Substitutions in an antibody Fv against an archaeal Nmd3-domain protein

A phenylalanine projects from a helix rich in charged side chains at the binding site on the target, the Nmd3 N-terminal domain-containing protein of a Candidatus Woesearchaeota archaeon. All structures and binding outcomes here are computer predictions, not measurements.

Target: MQKQHNAEYFEAIIQIRPLNKEVIEYVFDLIKKRRDVFVSKTNFEKYGCDIYISDQRYAKSIGKRLKARFKGGILKKSMKLHSYSRIKSKKIYRVTICFRYENENQKDL

Starting Fv: VH: EVQLQESGPSLVKPSQTLSLTCSVTGVSDDDIDWNWIRKFPGNKFEYMGYILFDGGTYYNPSLKSRISFTRDTSKNQFYLKLNSVTTEDTATYYCAIDNDEIWGAGTTVTVSS VL: DVVMTQSPVSLPVSLGDQASISCRSSQSLLYYGIITYLHWFLQKPGQSPKLLIYKNSNRASGVPDRFSGSGSGTDFTFKISRVEAEDLGVYFCFQTQHYPETFGGGTKLEIK

Computed backbone of the complex, before any changes:
């Protein structure tokens, strides 16, 4: 029996700090290639970008790949217990992957 | 420098299985996304599919159950099998690694009796 | 499948001329309002394909600034500001927004 999720469903948030076009596009490239994972929303702010995705295991894999691709970046993971899923009737965890990458050679004009 | 090389037979008979190998050298990372693309006579390209660094495997629906990919990460090799070939599978077969910036030289496969 | 329509099929030019190639997709190539997954590559006779422009307007590493890409949604244009002999070959647009990924039919750039 296949699981069905509405478009607002998410299991993880990938946070990019500060805003960095190259890092953000790389994250979207990775999400796009995984056909069973979707973006439920994005927030763009002066301090950074938050990308909400439907699969926390893949979010952790994206974090690993960010560390490998963008040397010198700092990856922090947190996990927070969310009370219940109305669909599954059980405890749901939300994962936040925060990647901080300041590259003075990356200059947007 | 990163280099890709396709290898395999240049001639395959109809109904047989085409097997190709892609080898990469010069890669410093062990997380590689692998792609197969083919070019038919007449400059028509077809994206055949890819396997992601985490093992997620995706095939062009036009190739359905005829195609399979495997890899050997210890050898940095990526493999294509295409079953039940016909003359319409005659093409130049290319591998490419992730971000599609680096393509192999291609290997031409003719399917003929 | 998303249909990619390139024009012209053949583009004869003199060296030093500007060249312009059109690519139209049957569906929008814009991903989530942010990224346009339309790319351009060149294949010279007897050579591997070479990526020139990725994500609509970004030049790949080592690609001269006489090459440019522009467009949005479903209509895209590739330009060479001054054609050189090394630019001859077949140019392809290529979309990765929709599965399966699909290619244009190619535009052969050749000397008049």
């Amino acid at each position: 029996m296949q699981k069905q999720h509405n478009a607002e469903y998410f299991e993880a948030i990938i946070q990019i700090r500060p805003l960095n076009k190259e890092v953000i596009e790389y994250v979207f490239d990775l999400i796009k290639k995984r056909r069973d994972v979707f973006v439920s929303k994005t927030n763009f702010e002066k301090y950074g970008c938050d990308i909400y995705i439907s699969d926390q295991r893949y979010a952790k894999s994206i974090g690993k790949r960010l560390k490998a691709r963008f040397k010198g970046g700092i990856l922090k993971k947190s996990m927070k217990l969310h009370s219940y899923s109305r669909i599954k009737s059980k405890k749901i965890y939300r994962v936040t992957i925060c990647f901080r990458y300041e590259n003075e050679n990356q200059k947007d004009l | 420098e990163v280099q890709l090389q396709e290898s395999g037979p240049s001639l395959v008979k109809p109904s047989q299985t085409l097997s190709l190998t892609c080898s990469v050298t010069g890669v410093s990372d062990d997380d590689i996304d692998w792609n197969w693309i083919r070019k038919f006579p007449g400059n028509k390209f077809e994206y055949m599919g890819y396997i992601l660094f985490d093992g997620g495997t995706y095939y062009n629906p036009s190739l359905k159950s005829r195609i399979s990919f495997t890899r050997d990460t210890s050898k940095n090799q990526f493999y294509l099998k295409l079953n039940s070939v016909t003359t319409e599978d005659t093409a130049t077969y290319y591998c490419a690694i992730d971000n599609d910036e680096i393509w192999g030289a291609g290997t031409t496969v003719t399917v003929s009796s | 499948d998303v249909v990619m329509t390139q024009s012209p099929v053949s583009l004869p030019v003199s060296l030093g001329d500007q060249a312009s190639i059109s690519c139209r997709s049957s569906q929008s190539l814009l991903y989530y309002g942010i990224i346009t997954y339309l790319h351009w590559f060149l294949q010279k006779p007897g050579q591997s394909p070479k990526l020139l422009i990725y994500k609509n307007s970004n030049r790949a590493s080592g690609v001269p600034d006489r090459f440019s890409g522009s467009g949005s949604g479903t209509d895209f244009t590739f330009k060479i500001s001054r054609v050189e002999a090394e630019d001859l070959g077949v140019y392809f647009c290529f979309q990765t927004q929709h599965y399966p990924e699909t290619f244009g039919g190619g535009t052969k750039l050749e000397i008049k």

Numbering is sequential along each chain. Binder residues are labelled heavy-chain or light-chain, and all others belong to the target.

(1) Heavy-chain D31E/F53G alters a CDR-H1 aspartate that grazes Arg65 and a CDR-H2 phenylalanine resting on the target's Tyr58, Ser61 and Arg65. Predicted binding remains comparable, and the starting design stays the running best. The glutamate forms a salt bridge with Arg65, which may offset the lost ring.

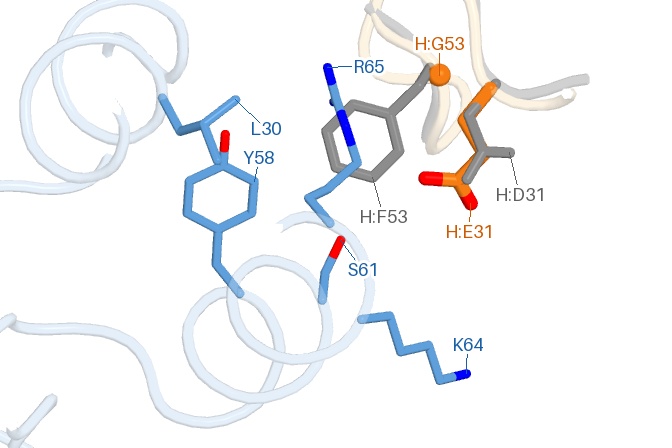
Heavy-chain D31E/F53G near target Tyr58, Ser61 and Arg65, with old side chains gray, new ones orange and target residues blue. In every panel, a dashed line is a polar contact in that particular model; the discussion ignores those that don't recur across predictions.

(2) Light-chain Y31F/I35V changes two CDR-L1 residues, a tyrosine against Phe28 and Lys32 and an isoleucine against Glu25 and Phe28. The prediction is that binding improves, and both substitutions are kept. The new residues retain those partners, and the phenylalanine also reaches Ile31. A less polar ring may suit this hydrophobic patch, although the valine could contribute.

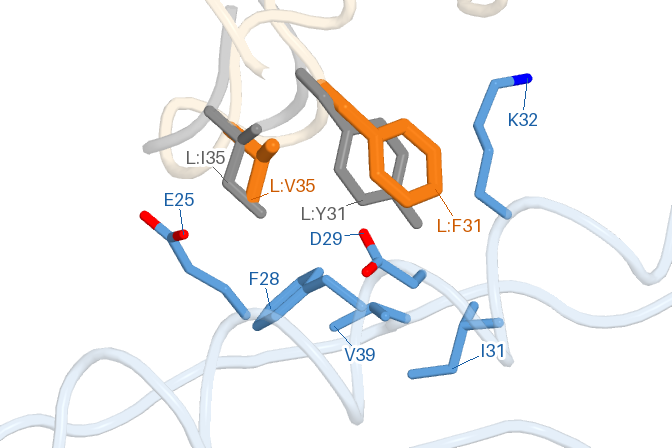
Light-chain Y31F/I35V near Glu25, Phe28, Ile31 and Lys32.

(3) Heavy-chain W34L/N99D replaces a CDR-H1 tryptophan with no stable target contact and a CDR-H3 asparagine that brushes Lys33. The pair shifts modelled binding favorably and is carried forward. The aspartate pairs with Lys33, plausibly outweighing its proximity to the like-charged Asp29 and a lost bridge from heavy-chain Asp54 to Arg34. Any effect of the leucine is presumably indirect.

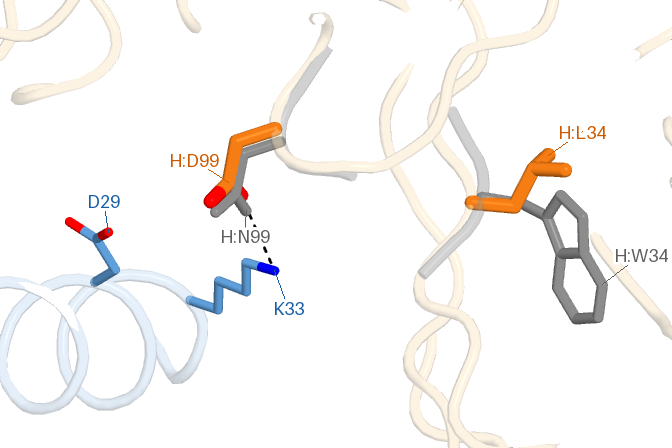
Heavy-chain W34L/N99D with Asp29 and Lys33.

(4) Heavy-chain L52G removes a CDR-H2 leucine lying against Lys33 and Arg34, while light-chain I34P replaces a CDR-L1 isoleucine against Phe28 and Phe44. Versus the running best, predicted binding is far weaker, and the mutant is dropped. No reliable pose emerges, so contacts cannot explain the result. Lost hydrophobic surface and altered loop shape are both possible causes.

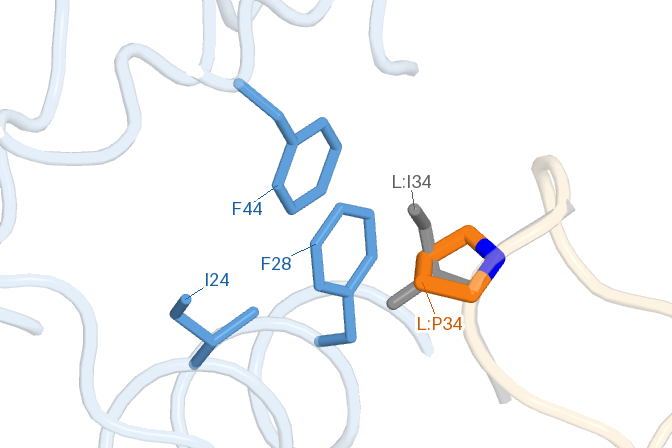
Light-chain I34P with Ile24, Phe28 and Phe44.

(5) Heavy-chain G56V/D98G changes positions in CDR-H2 and CDR-H3 that make no consistent target contact. Computed binding improves, and the mutant becomes the running best. The valine only skims Arg34, but heavy-chain Asp54 regains its salt bridge there. The glycine may relax CDR-H3, though the contacts offer little explanation.

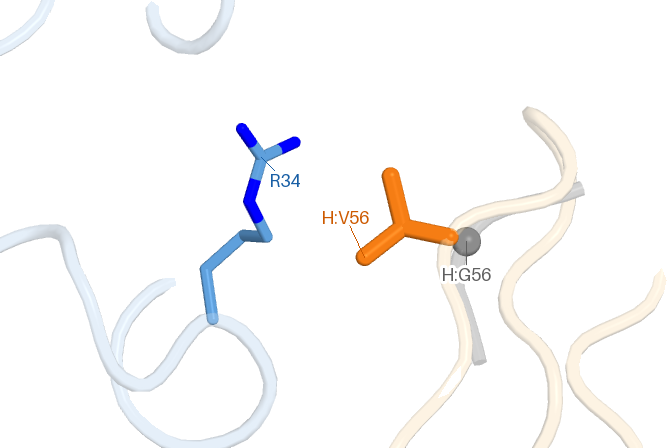
Heavy-chain G56V near Arg34.

(6) Light-chain Y32Q/Y37D replaces two CDR-L1 tyrosines. The first lies on Phe28 and Val39 and hydrogen-bonds to the Val39 backbone; the second hydrogen-bonds to Asp29 and leans on Lys32. Binding is predicted to deteriorate sharply, and neither substitution is kept. The glutamine trades the backbone bond for one to Thr42, while the aspartate pairs with Lys32 but sits close to Asp29. Repulsion and the lost tyrosine contacts probably both matter.

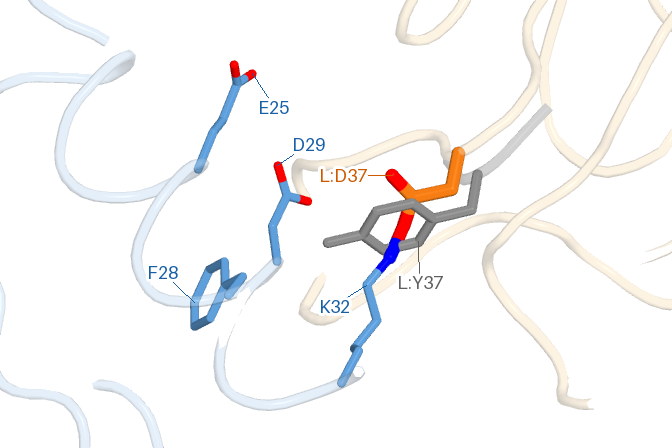
Light-chain Y37D near Asp29 and Lys32.

(7) Heavy-chain D33Y/Y58D alters a CDR-H1 aspartate bridging Lys33 and Arg65, and a CDR-H2 tyrosine that lies along Arg34 and Arg35 and hydrogen-bonds to Asp36 and the Arg35 backbone. The pair shifts predicted binding very unfavorably and is discarded. The new aspartate pairs with Arg35, but the new tyrosine merely rests on Lys33, and nearby CDR-H2 packing is lost. Giving up two salt bridges is a likely cost.

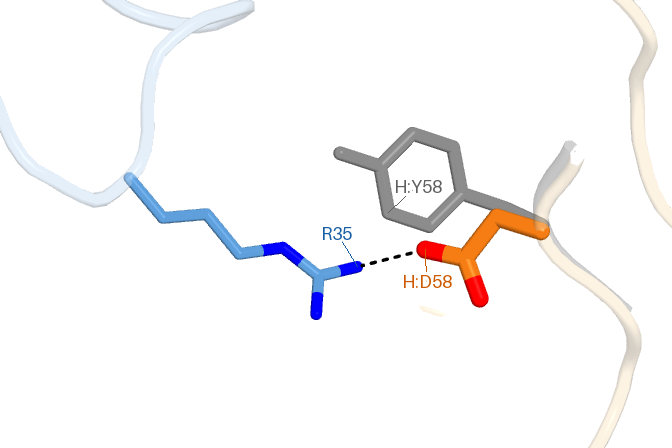
Heavy-chain Y58D near Arg35, with the old binder overlaid on the new pose.

(8) Heavy-chain Y58N changes the same tyrosine beside Arg34 to Asp36, and light-chain Y99L replaces a CDR-L3 ring on Arg35. Against the running best, expected binding is about equivalent, and the mutant is not adopted. Both smaller side chains scarcely reach Arg35, suggesting that close packing on this arginine adds little.

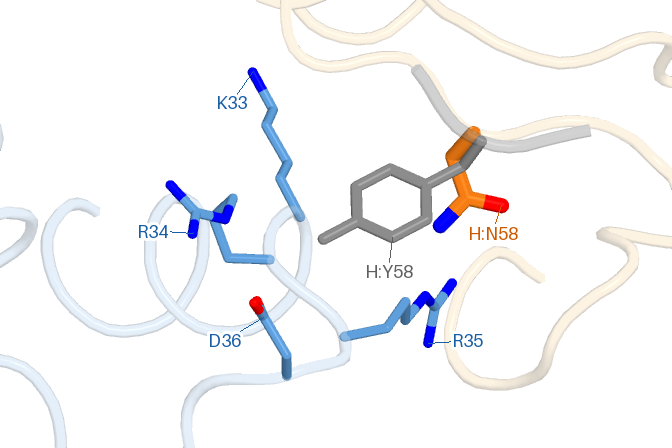
Heavy-chain Y58N near Arg34, Arg35 and Asp36.

(9) Light-chain F31Y/K55S returns a hydroxyl to the ring on Phe28 and Lys32 and removes a CDR-L2 lysine paired with Asp29. Predicted binding deteriorates, so the running best stands. The tyrosine keeps the same partners, whereas the serine loses touch with the target. New hydrogen bonds from light-chain Asn58 to Lys21 and Glu25 apparently cannot make up for the missing salt bridge, the added hydroxyl, or both.

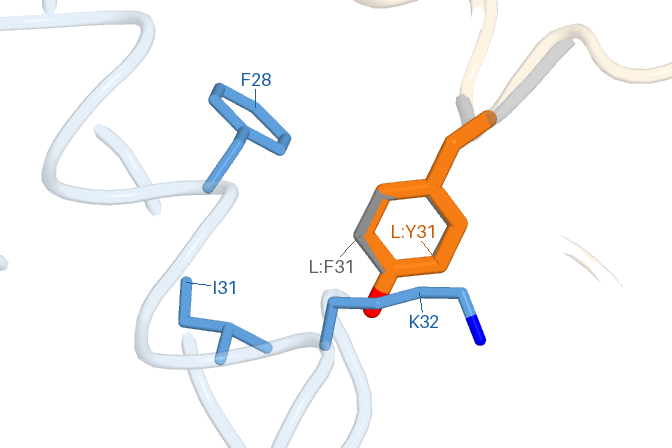
Light-chain F31Y near Phe28, Ile31 and Lys32.

(10) Light-chain Y32S/Y37F changes the tyrosine on Phe28 and Val39 and the one bonded to Asp29. In the model, binding falls steeply, and the pair is set aside. The serine hardly reaches Phe28 or Val39, and the phenylalanine keeps its packing but cannot hydrogen-bond to Asp29. Either loss could account for the decline.

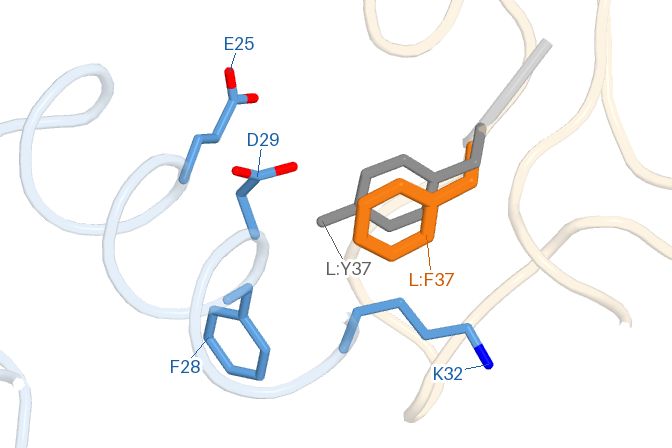
Light-chain Y37F near Asp29 and Lys32.

(11) Heavy-chain Y58K replaces the tyrosine along Arg34 and Arg35, and light-chain Q97F replaces a CDR-L3 glutamine that meets Lys32 through packing and a backbone hydrogen bond. Together they lower computed binding greatly and are not retained. The phenylalanine still touches Lys32, without the bond, and the lysine brings positive charge close to Arg35. Repulsion there may explain the accompanying loss of CDR-H2 packing.

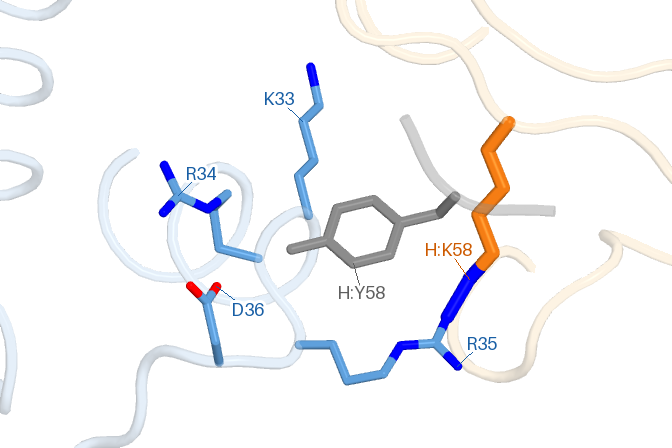
Heavy-chain Y58K near Arg34, Arg35 and Asp36.

(12) Heavy-chain Y50L removes a CDR-H2 tyrosine hydrogen-bonded to Arg35 and the Lys33 backbone, and light-chain Y37R replaces the tyrosine on Asp29 and Lys32. Predicted binding is roughly equivalent to that of the running best, which stays. The leucine only grazes Lys33, while the arginine forms a salt bridge with Asp29 and still contacts Lys32. That charge pair may compensate for the lost hydrogen bonds.

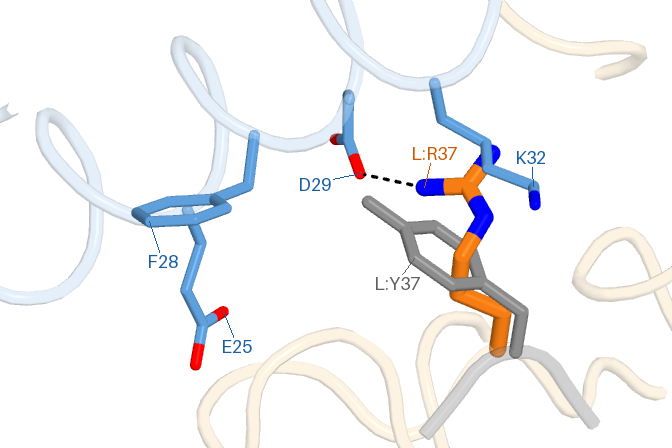
Light-chain Y37R near Asp29 and Lys32.

(13) Light-chain F31L/Q97E alters the ring on Phe28 and Lys32 and the glutamine on Lys32. Modelled binding worsens, and the mutant is dropped. The glutamate gains a salt bridge with Lys32, but the leucine misses Phe28, and light-chain Tyr32 loses its bond to Val39. Looser packing around Phe28 plausibly outweighs the new charge pair.

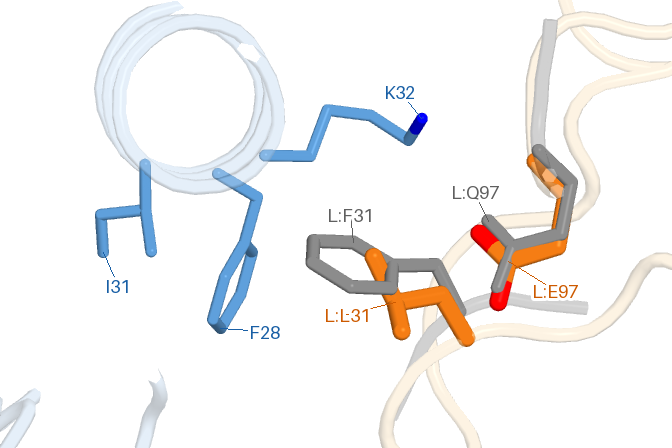
Light-chain F31L/Q97E near Phe28, Ile31 and Lys32.

(14) Light-chain Q97L/Y99F makes the CDR-L3 residues touching Lys32 and Arg35 less polar. The predicted result is improved binding, and both substitutions are carried forward. Each keeps its packing partner, while heavy-chain Asp99 moves its salt bridge from Lys33 to Lys32. Nonpolar side chains may suit the aliphatic stems of these basic residues, though neither substitution is tested alone.

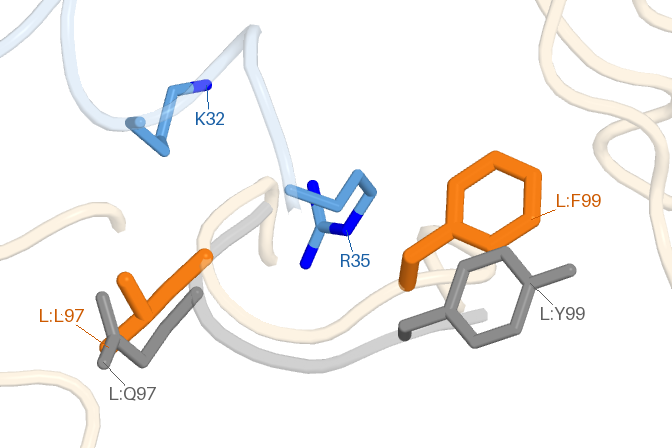
Light-chain Q97L/Y99F near Lys32 and Arg35.

(15) Heavy-chain D30N/V56S changes a CDR-H1 aspartate without lasting target contact and the valine that skims Arg34. The pair leaves predicted binding about where it was and is not adopted. Neither new residue engages the target, which probably explains the tolerance despite some reshuffled contacts nearby.

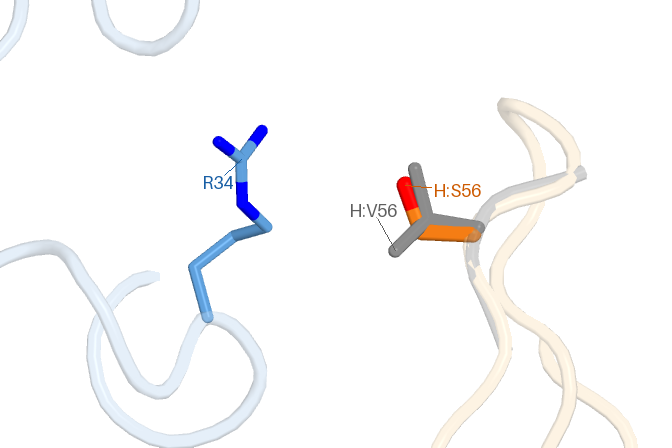
Heavy-chain V56S near Arg34.

(16) Light-chain Y32M/Y37R replaces the tyrosine on Phe28 and Val39 and the one on Asp29 and Lys32. Versus the running best, computed binding is much weaker, and the mutant is discarded. The arginine again pairs with Asp29, and the methionine keeps the packing but not the bond to the Val39 backbone. Since mutant 12 tolerates this arginine, albeit in a different background, the methionine is the likelier cause.

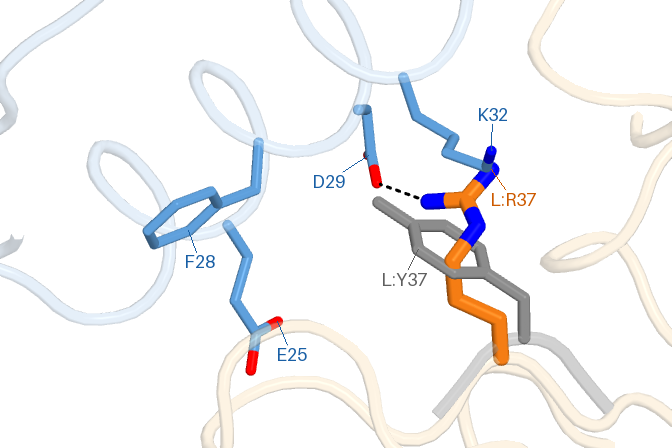
Light-chain Y37R with Glu25, Phe28, Asp29 and Lys32.

(17) Light-chain Y32L/I34R alters the tyrosine on Phe28 and Val39 and the isoleucine on Phe28 and Phe44. Predicted binding deteriorates severely, and the running best is unchanged. Both new residues keep those neighbors, but the Val39 hydrogen bond disappears and a charge now lies on an aromatic patch. Either could be responsible.

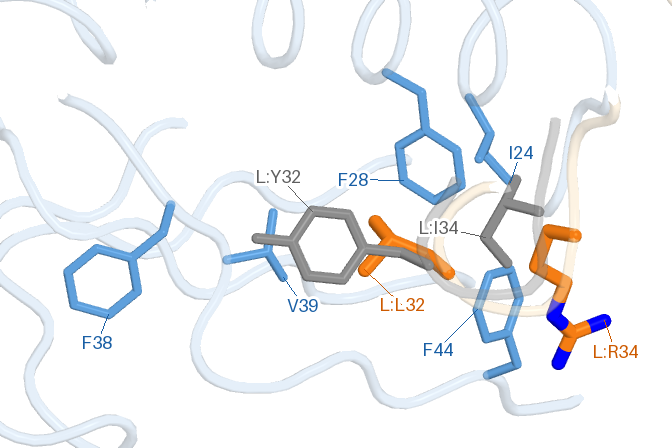
Light-chain Y32L/I34R near Phe28, Val39 and Phe44.

The best design overall is mutant 14, which carries heavy-chain W34L/G56V/D98G/N99D and light-chain Y31F/I35V/Q97L/Y99F. It is predicted to bind far better than the start, through a confidently modelled interface.

Final Fv: VH: EVQLQESGPSLVKPSQTLSLTCSVTGVSDDDIDLNWIRKFPGNKFEYMGYILFDGVTYYNPSLKSRISFTRDTSKNQFYLKLNSVTTEDTATYYCAIGDDEIWGAGTTVTVSS VL: DVVMTQSPVSLPVSLGDQASISCRSSQSLLFYGIVTYLHWFLQKPGQSPKLLIYKNSNRASGVPDRFSGSGSGTDFTFKISRVEAEDLGVYFCFQTLHFPETFGGGTKLEIK

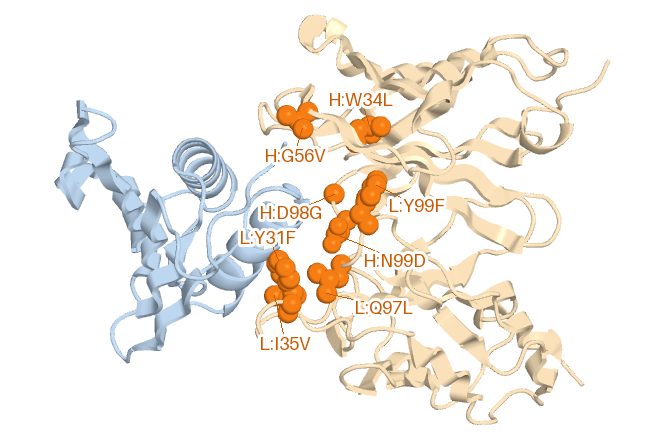
The final complex, with the target pale blue, the binder pale orange and side chains that differ from the start as orange spheres.

The predictions favor a binder that surrounds Phe28 with aromatic and aliphatic side chains, here light-chain Phe31, Tyr32 and Ile34. Light-chain Tyr32 also hydrogen-bonds to the Val39 backbone, and every mutant lacking it fares far worse, although each carries a second substitution. Asp29 appears to want hydrogen-bond donors or positive charge at light-chain positions 37 and 55. Lys32, Lys33 and Arg65 are matched by aspartates at heavy-chain positions 33 and 99, with nonpolar packing from heavy-chain Leu52 and light-chain Leu97.

Packing on Arg35 seems more dispensable, and heavy-chain positions 30 and 56 tolerate change. The predictions disfavor an acid at light-chain 37, a base at heavy-chain 58, charge or proline at light-chain 34, and loss of the heavy-chain Asp33 salt bridges.